The binder covers a largely hydrophobic stretch of helix, strand and adjoining loops on the C-terminal oligomerisation domain-containing protein of glycosyl-hydrolase family 97 from a Bacteroidota bacterium. It is a 64-residue minibinder with two helices, an N-terminal loop and a connecting loop.

Target sequence: MDYTPGGYSNNTYDHLTTYGFELALTVILETGIMHHADTPGQTLGLPPYAVDFLKNVPVVWEETKFLAGYPGKDVVIARKNGKRWYIAGVNGENMEKELSIDLARLGTVPANIVLIIDGDGPRDLQSTEISPVDGKLNIRLQPYGGFTGSWE

Starting binder: LPHYTLPQIRVIFRYIDALAAALGSEDYEGFPLEGLSEEEREERYREGMRELEEAEREIRAMQQ

Here is the predicted structure of the unmutated complex.
Amino acid sequence: MDYTPGGYSNNTYDHLTTYGFELALTVILETGIMHHADTPGQTLGLPPYAVDFLKNVPVVWEETKFLAGYPGKDVVIARKNGKRWYIAGVNGENMEKELSIDLARLGTVPANIVLIIDGDGPRDLQSTEISPVDGKLNIRLQPYGGFTGSWE
Amino acid sequence: LPHYTLPQIRVIFRYIDALAAALGSEDYEGFPLEGLSEEEREERYREGMRELEEAEREIRAMQQ
């Protein structure tokens, strides 16, 4: 790291992404790009369910499906390791979005999905378990927000 | 967790777009495969792989 006032400093440019966006990248970006959960500063202040997610998210993927998105704007990707699917989405725009994601493309629709989504602020999270409606997962994304989900 | 700036978000989306192009996803708008010949699909794959490598290098650099 060379100096503070450029894009290098975490305080020189507006840091826009939410924790939900950043968790989603563990599914979206390839292994070797992401930091591991056992880095102390990386997990500081995260709720237990997010720490558990980071400790358990796979480093190798057997399948990848693009489920939604538009180039440069947003994406929803599902990836599989063993019997477990992970779904993740990120919003790259400064506007709230609602997405209805058709899970039928994955071959089966899960009865329940464990979600980690953004809370009220960019550094707030919440966890919930939901059932798809008519094979669809309905997600609201904050500006520069994101989510993860998983099931077996 | 690192918070990202707008330029960093743009790099992340270049990675995402390159991945979609390389995998030939039909559900990601802007990357239709319908009507492409086998040769055209192969060229799109090669270009997607090149762009993916470039985007990965940029992401690694911004996480230093």
């Amino acid at each position: 790291m060379d100096y503070t006032p450029g894009g290098y400093s975490n305080n020189t440019y507006d840091h826009l992404t939410t924790y939900g966006f950043e968790l989603a990248l563990t599914v979206i970006l390839e292994t070797g790009i992401m930091h591991h959960a056992d880095t102390p500063g990386q997990t500081l202040g995260l709720p237990p369910y997010a720490v558990d997610f980071l400790k358990n998210v796979p480093v190798v993927w057997e399948e990848t499906k693009f489920l939604a998105g538009y180039p440069g704007k947003d994406v929803v990707i599902a990836r599989k390791n063993g019997k477990r699917w992970y779904i993740a989405g990120v919003n790259g725009e400064n506007m709230e979005k609602e997405l209805s994601i058709d899970l039928a493309r994955l071959g089966t629709v899960p009865a329940n999905i464990v979600l980690i989504i953004d809370g009220d602020g960019p550094r707030d999270l919440q966890s919930t378990e939901i059932s798809p409606v008519d094979g669809k997962l309905n997600i609201r994304l904050q500006p520069y927000g994101g989510f993860t989900g998983s099931w077996e | 967790l690192p918070h990202y700036t707008l330029p960093q978000i743009r790099v992340i989306f270049r990675y995402i777009d390159a991945l979609a192009a390389a995998l030939g996803s039909e559900d990601y708008e802007g990357f239709p495969l319908e009507g492409l010949s086998e040769e055209e699909r192969e060229e799109r794959y090669r270009e997607g792989m090149r762009e993916l490598e470039e985007a990965e290098r940029e992401i690694r650099a911004m996480q230093q």

All structures and binding outcomes here are computed, and would need checking at the bench. Each trial makes one or two swaps in the incumbent, meaning the best binder so far, and only improvements are carried forward.

## Trial 1: I16V and L19Q

In the binder's first helix, Ile16 rests against target Ile28 and Val75, and Leu19 against target Phe66. The predicted effect of I16V with L19Q is essentially nil, so the incumbent stays. Val16 keeps only Val75, while Gln19 holds Phe66 and adds a hydrogen bond to target Arg79. Binder Leu23 loses Phe66. The new bond may offset the lost packing.

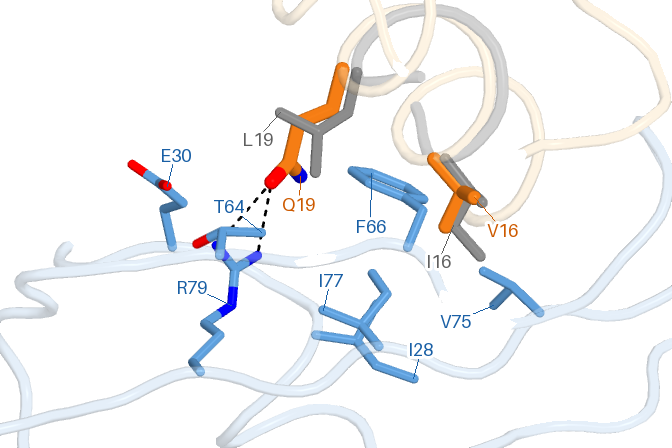
I16V and L19Q near target Ile28, Phe66, Val75 and Arg79, with old side chains gray, new ones orange and target residues blue. Here and below, any dashes link polar atoms that lie close in one sampled model; a bond that most other predictions lack is treated as absent in the text.

## Trial 2: G24E

Gly24, in the binder's first helix, has no lasting target contact. With G24E in place, the binder is predicted to outperform the incumbent, and the swap is kept. Glu24 makes no steady contact either, so the interface offers no direct explanation. Replacing a flexible glycine may stabilize the helix.

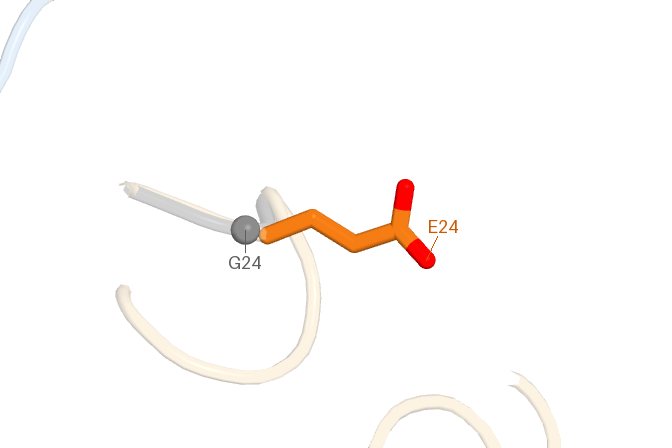
G24E, with no target residue near enough to draw.

## Trial 3: Y28P

Tyr28, in the binder's connecting loop, touches target Phe66, Gly69, Tyr70, Pro71 and Val75 and hydrogen-bonds to the backbone of Asp74. Y28P makes the modelled binder less sticky. Proline keeps none of these contacts, and binder Leu19 and Ser25 also come off Phe66. Its small ring probably cannot cover the patch that tyrosine does, and it has no hydroxyl to offer.

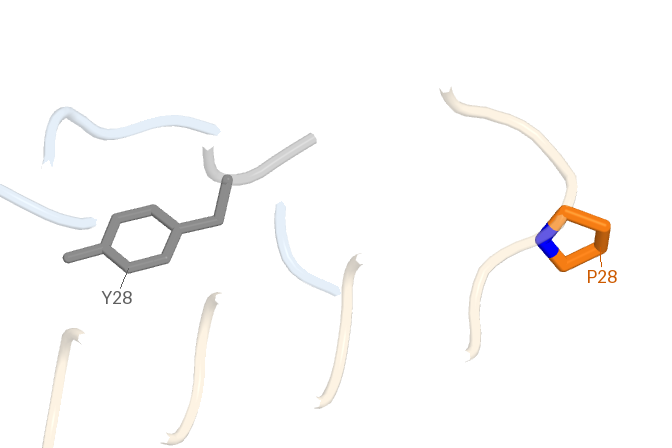
Y28P, with the old binder overlaid on the new pose and no target residue in range.

## Trial 4: F31Y and E38P

Binder Phe31, in the connecting loop, grazes target Pro71, while Glu38, in the second helix, has no stable contact. F31Y with E38P is likely a setback. Tyr31 settles against Pro71, but binder Tyr28 loses target Val75 and its bond to Asp74, and binder Leu19 leaves Phe66. The loop may be trading one grip for another, though the proline could also be responsible.

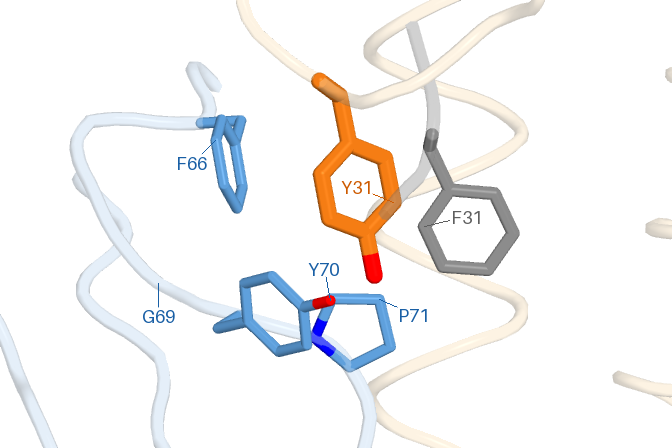
F31Y near target Phe66, Tyr70 and Pro71, with the old binder overlaid on the new pose.

## Trial 5: Y4I and E56Q

Tyr4, in the binder's N-terminal loop, lies against target Thr17, Glu22 and Leu25, and its backbone bonds to Leu16 and Thr17. Glu56, in the second helix, touches target Ile33. The computed outcome of Y4I with E56Q is a loss of binding. Ile4 gives up Glu22 and both hydrogen bonds, its neighbors His3 and Thr5 lose contacts, and Gln56 leaves Ile33. A loosened N-terminal loop is a plausible cause, but neither swap is tested alone.

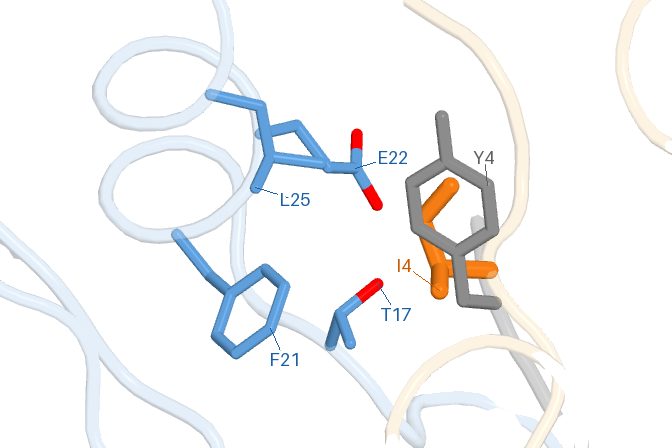
Y4I among target Thr17, Phe21, Glu22 and Leu25.

## Trial 6: Y28P and F31Y

Binder Tyr28 covers the target patch around Phe66 and Pro71, which binder Phe31 only brushes. If Y28P and F31Y are made, binding is expected to be poorer. Neither new residue holds the target, and binder Leu19 and Ser25 again lose Phe66. A tyrosine at position 31 apparently cannot make up for Y28P here.

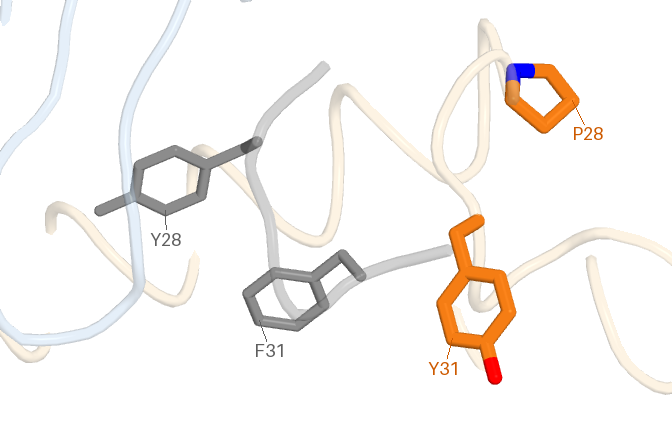
Y28P and F31Y, with the old binder overlaid on the new pose and no target residue in range.

## Trial 7: G48A and E56A

In the binder's second helix, Gly48 has no steady contact and Glu56 touches target Ile33. What G48A with E56A does to predicted binding is improve it, and both swaps join G24E in the incumbent. Ala56 keeps Ile33 and Ala48 stays off the interface. Binder Leu6 gains target Tyr144, although binder Leu19, Ser25 and Tyr28 lose Phe66. Alanine favors helices and may suit a nonpolar partner better than glutamate does, so either swap could be helping.

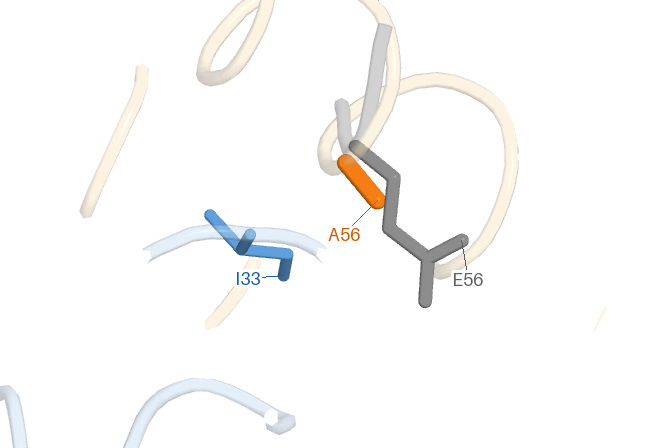
E56A beside target Ile33.

## Trial 8: Y15V

Tyr15, in the binder's first helix, lies against target Leu29 and Ile33 and hydrogen-bonds to the backbone of Glu30. With Y15V in place, the binder is predicted to fall far behind the incumbent. Valine only skims Leu29 and cannot make the bond. Binder Ile59 also loses Leu29, and a few gains elsewhere do not compensate. The site seems to need tyrosine's reach, its hydroxyl, or both.

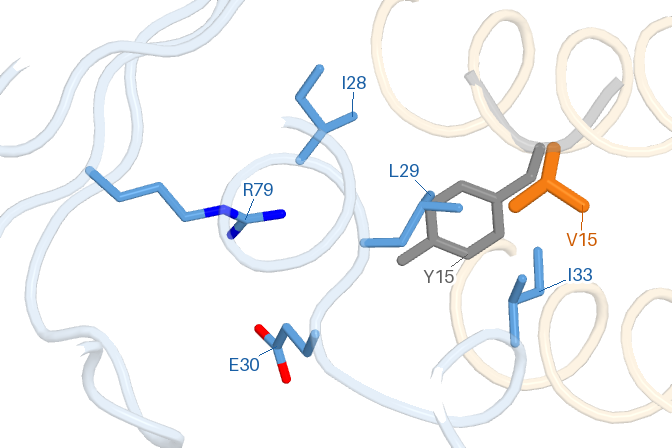
Y15V near target Leu29, Glu30 and Ile33.

## Trial 9: A22I and F31Y

Neither Ala22, in the binder's first helix, nor Phe31 has a steady target contact in this incumbent. A22I with F31Y leaves the modelled binder about as sticky as before. Neither new side chain engages the target, which probably explains the indifference.

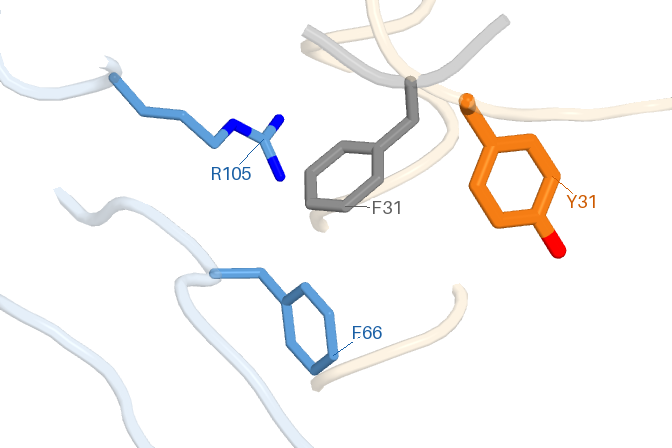
F31Y with target Phe66 and Arg105.

## Trial 10: A22I

Binder Ala22, which sits off the interface, now changes alone. A22I is likely a wash. Ile22 finds no partner, and a new backbone hydrogen bond from binder His3 to target Glu22 brings no evident benefit. Extra hydrophobic bulk presumably does little without something to bury it against.

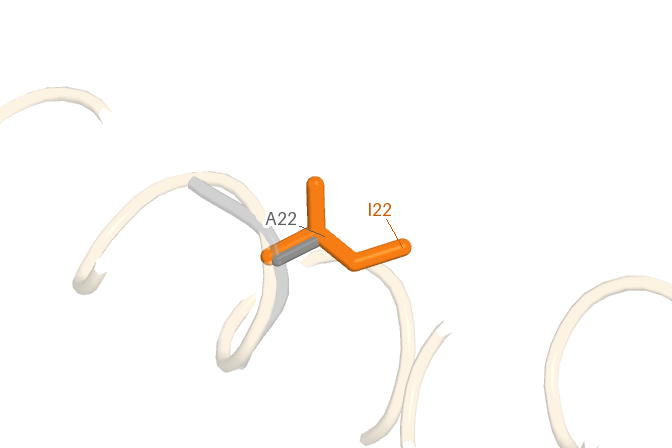
A22I, with no target residue close enough to show.

## Trial 11: P2R

Pro2, in the binder's N-terminal loop, lightly touches target Thr17 and Glu22. The predicted outcome of P2R is no real change in binding. Binder Arg2 and His3 gain backbone hydrogen bonds to Glu22, while binder Thr5 loses target Asp14. No salt bridge appears, so arginine's charge seems to go unused.

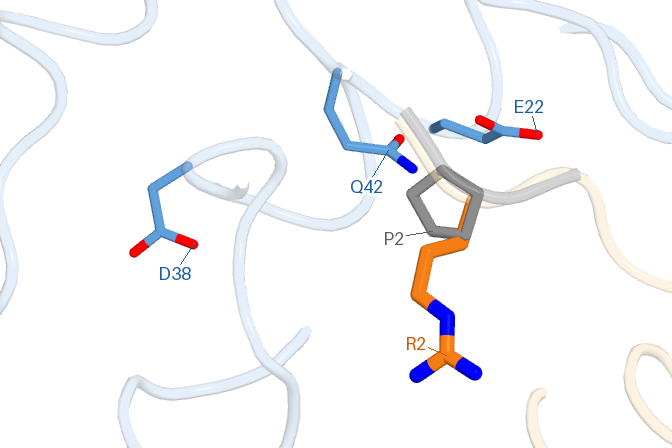
P2R near target Glu22, Asp38 and Gln42.

## Trial 12: F31Y and E38P

This pair returns on an incumbent in which neither Phe31 nor Glu38 holds the target. If F31Y and E38P are made now, binding is expected to be comparable. Both new residues stay off the interface, and the losses of trial 4 do not recur. The cost of a swap evidently can depend on the rest of the binder.

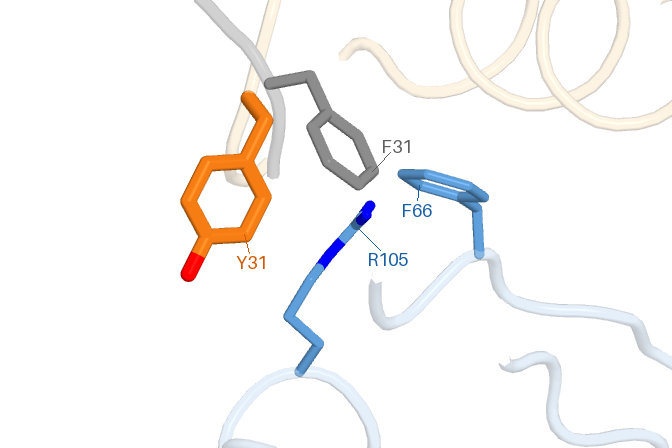
F31Y alongside target Phe66 and Arg105.

## Trial 13: I16F

Binder Ile16 sits against target Ile28 and Val75. The effect of I16F is to reduce predicted binding. Phe16 keeps both partners and adds target Leu25 and Val90, so lost contacts are not the explanation. Since valine is tolerated in trial 1, the ring may simply be too bulky for this spot. Touching more residues need not mean fitting better.

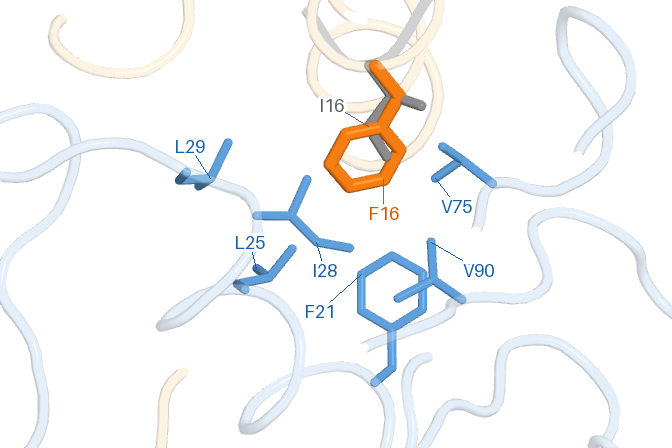
I16F among target Leu25, Ile28, Val75 and Val90.

## Trial 14: P7M and I59R

Pro7, early in the binder's first helix, has no steady contact, while Ile59, in the second, rests on target Leu29 and Ile33. With P7M and I59R in place, the binder is predicted to underperform the incumbent by a wide margin. It cannot be placed reliably on the target, so its contacts are unknown. Putting a charge against a hydrophobic patch is a likely problem, but losing the proline may matter too.

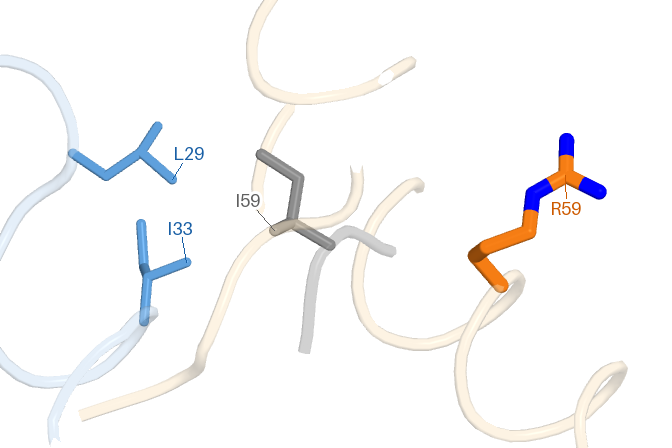
I59R near target Leu29 and Ile33, with the variant overlaid on the earlier pose.

## Trial 15: F31Y and P32G

Phe31 and Pro32, in the binder's connecting loop, both lack a stable target contact. F31Y with P32G makes the modelled binder stickier, and both swaps enter the incumbent. Tyr31 now lies against target Phe66 and Arg105, hydrogen-bonding to the arginine and to the Phe66 backbone. The backbones of binder Asp27 and Glu29 also bond to Arg105. F31Y brings no gain in its earlier pairings, so glycine may let the loop bring the tyrosine into place, though P32G is never tested alone.

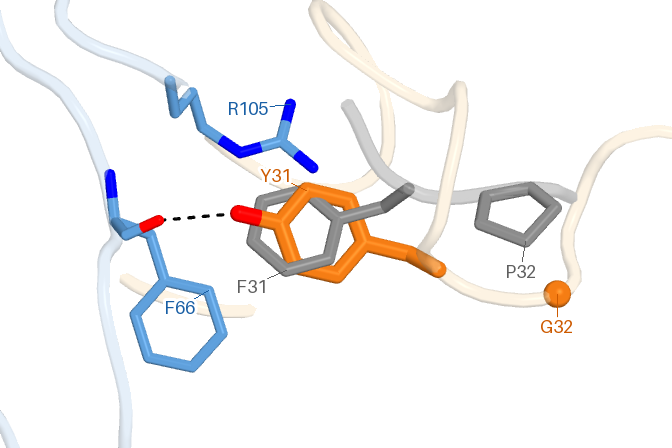
F31Y and P32G with target Phe66 and Arg105.

## Trial 16: I16N and D17L

In the binder's first helix, Ile16 touches target Ile28 and Val75, while Asp17 touches target Pro71 and hydrogen-bonds to the backbone of Gly72. I16N with D17L is likely a major setback. No trustworthy bound arrangement emerges. The pair puts a polar group in a hydrophobic site and removes a hydrogen-bonding group next door, and either could be costly.

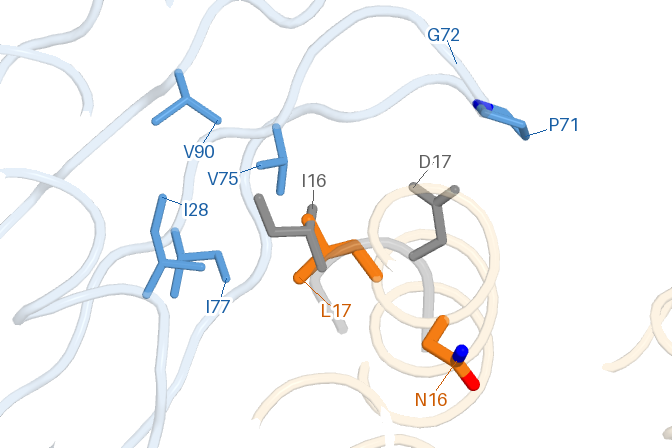
I16N and D17L near target Ile28, Pro71, Gly72 and Val75.

## Trial 17: D17A

Binder Asp17, the partner of target Pro71 and Gly72, changes by itself. The computed outcome of D17A is a large loss of binding. Alanine holds neither residue. Binder Glu24, which by now touches target Phe66, comes away, and binder Asp27 and Glu29 lose their backbone bonds to target Arg105, although binder Gly30 gains one. Asp17 may be an anchor that also helps position the connecting loop.

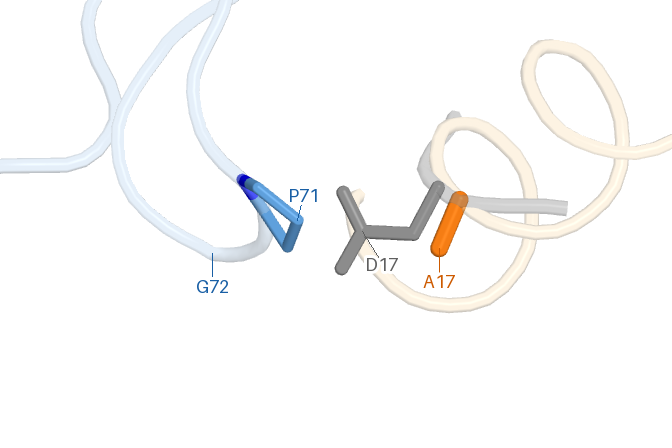
D17A beside target Pro71 and Gly72.

## Trial 18: D17L

Binder Asp17, with its Pro71 contact and Gly72 bond to the target, becomes a similarly sized nonpolar residue. If D17L is made, binding is expected to be far poorer. Leucine retains Pro71 but not the bond, and binder Glu24, Glu29 and Tyr31 each lose an interaction. Together with D17A, this suggests that filling the space cannot substitute for aspartate's polar end.

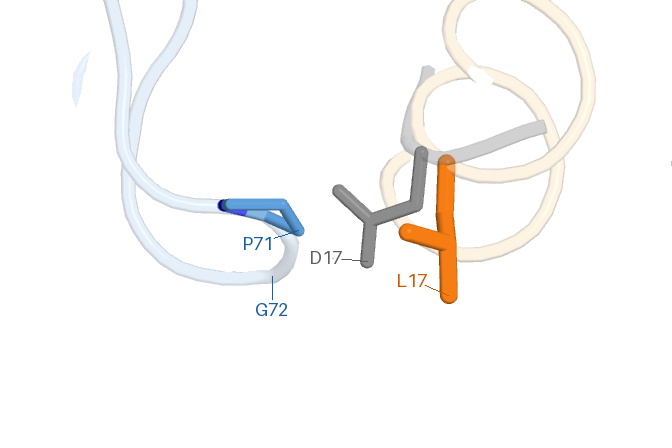
D17L beside target Pro71 and Gly72.

## Trial 19: L23W and Q64E

Leu23, in the binder's first helix, touches target Thr64 and Phe66, while the binder's terminal Gln64 has no steady contact. What L23W with Q64E does to predicted binding is reduce it sharply. Trp23 keeps both partners and binder Leu19 regains Phe66, but binder Glu24 loses it, and the backbone bonds from Asp27 and Glu29 to target Arg105 break. The large indole may displace the loop, though the added charge cannot be ruled out.

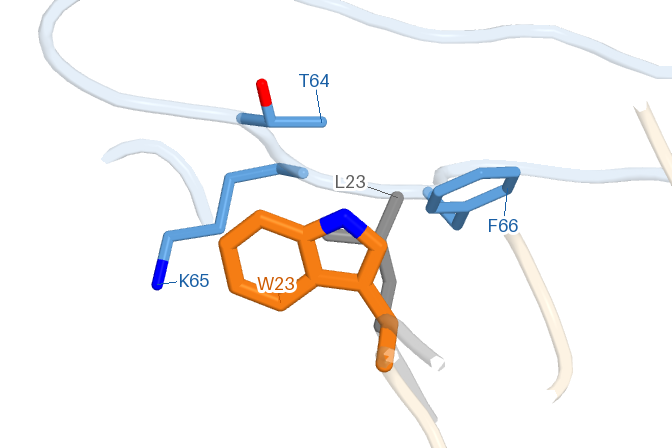
L23W against target Thr64, Lys65 and Phe66.

## What this target wants

The best design comes from trial 15 and carries G24E, F31Y, P32G, G48A and E56A. It is predicted to bind far better than the start, with a confidently modelled interface.

Final binder: LPHYTLPQIRVIFRYIDALAAALESEDYEGYGLEGLSEEEREERYREAMRELEEAAREIRAMQQ

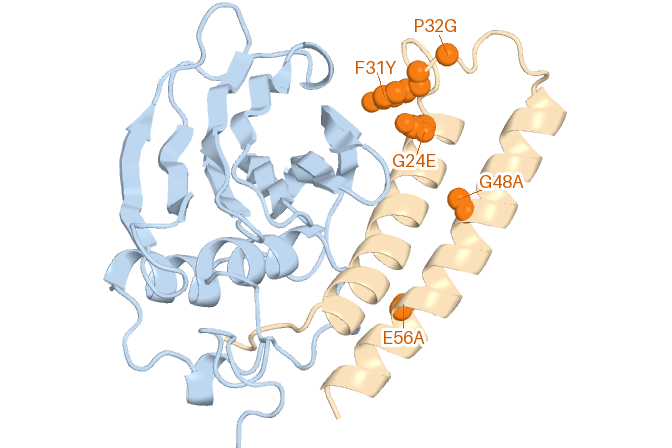
The final complex, with the target pale blue, the binder pale orange and side chains that differ from the start as orange spheres.

The predictions favor a first helix that combines hydrophobic packing with hydrogen bonds to the target's backbone. The clearest evidence is for binder Tyr15, which bonds to target Glu30, and binder Asp17, which bonds to target Gly72. Between them, position 16 suits a modest aliphatic side chain such as isoleucine. Binder Ile9, Ile12 and Phe13 extend this face, though they are never varied.

On either side, the models favor keeping binder His3 and Tyr4 bonded to the target loop around Thr17, and nonpolar residues at binder positions 56 and 59 against target Ile33. In the connecting loop, Tyr31 paired with Gly32 engages target Phe66 and Arg105. Binder Tyr28 matters early on but has no steady contact in the final design. Replacing helical glycines may also help, even away from the interface.

The predictions argue against shrinking Tyr15, making Asp17 nonpolar or putting a ring at position 16. Less certainly, because each is tested only in a pair, they also disfavor isoleucine at position 4, tryptophan at 23 and arginine at 59.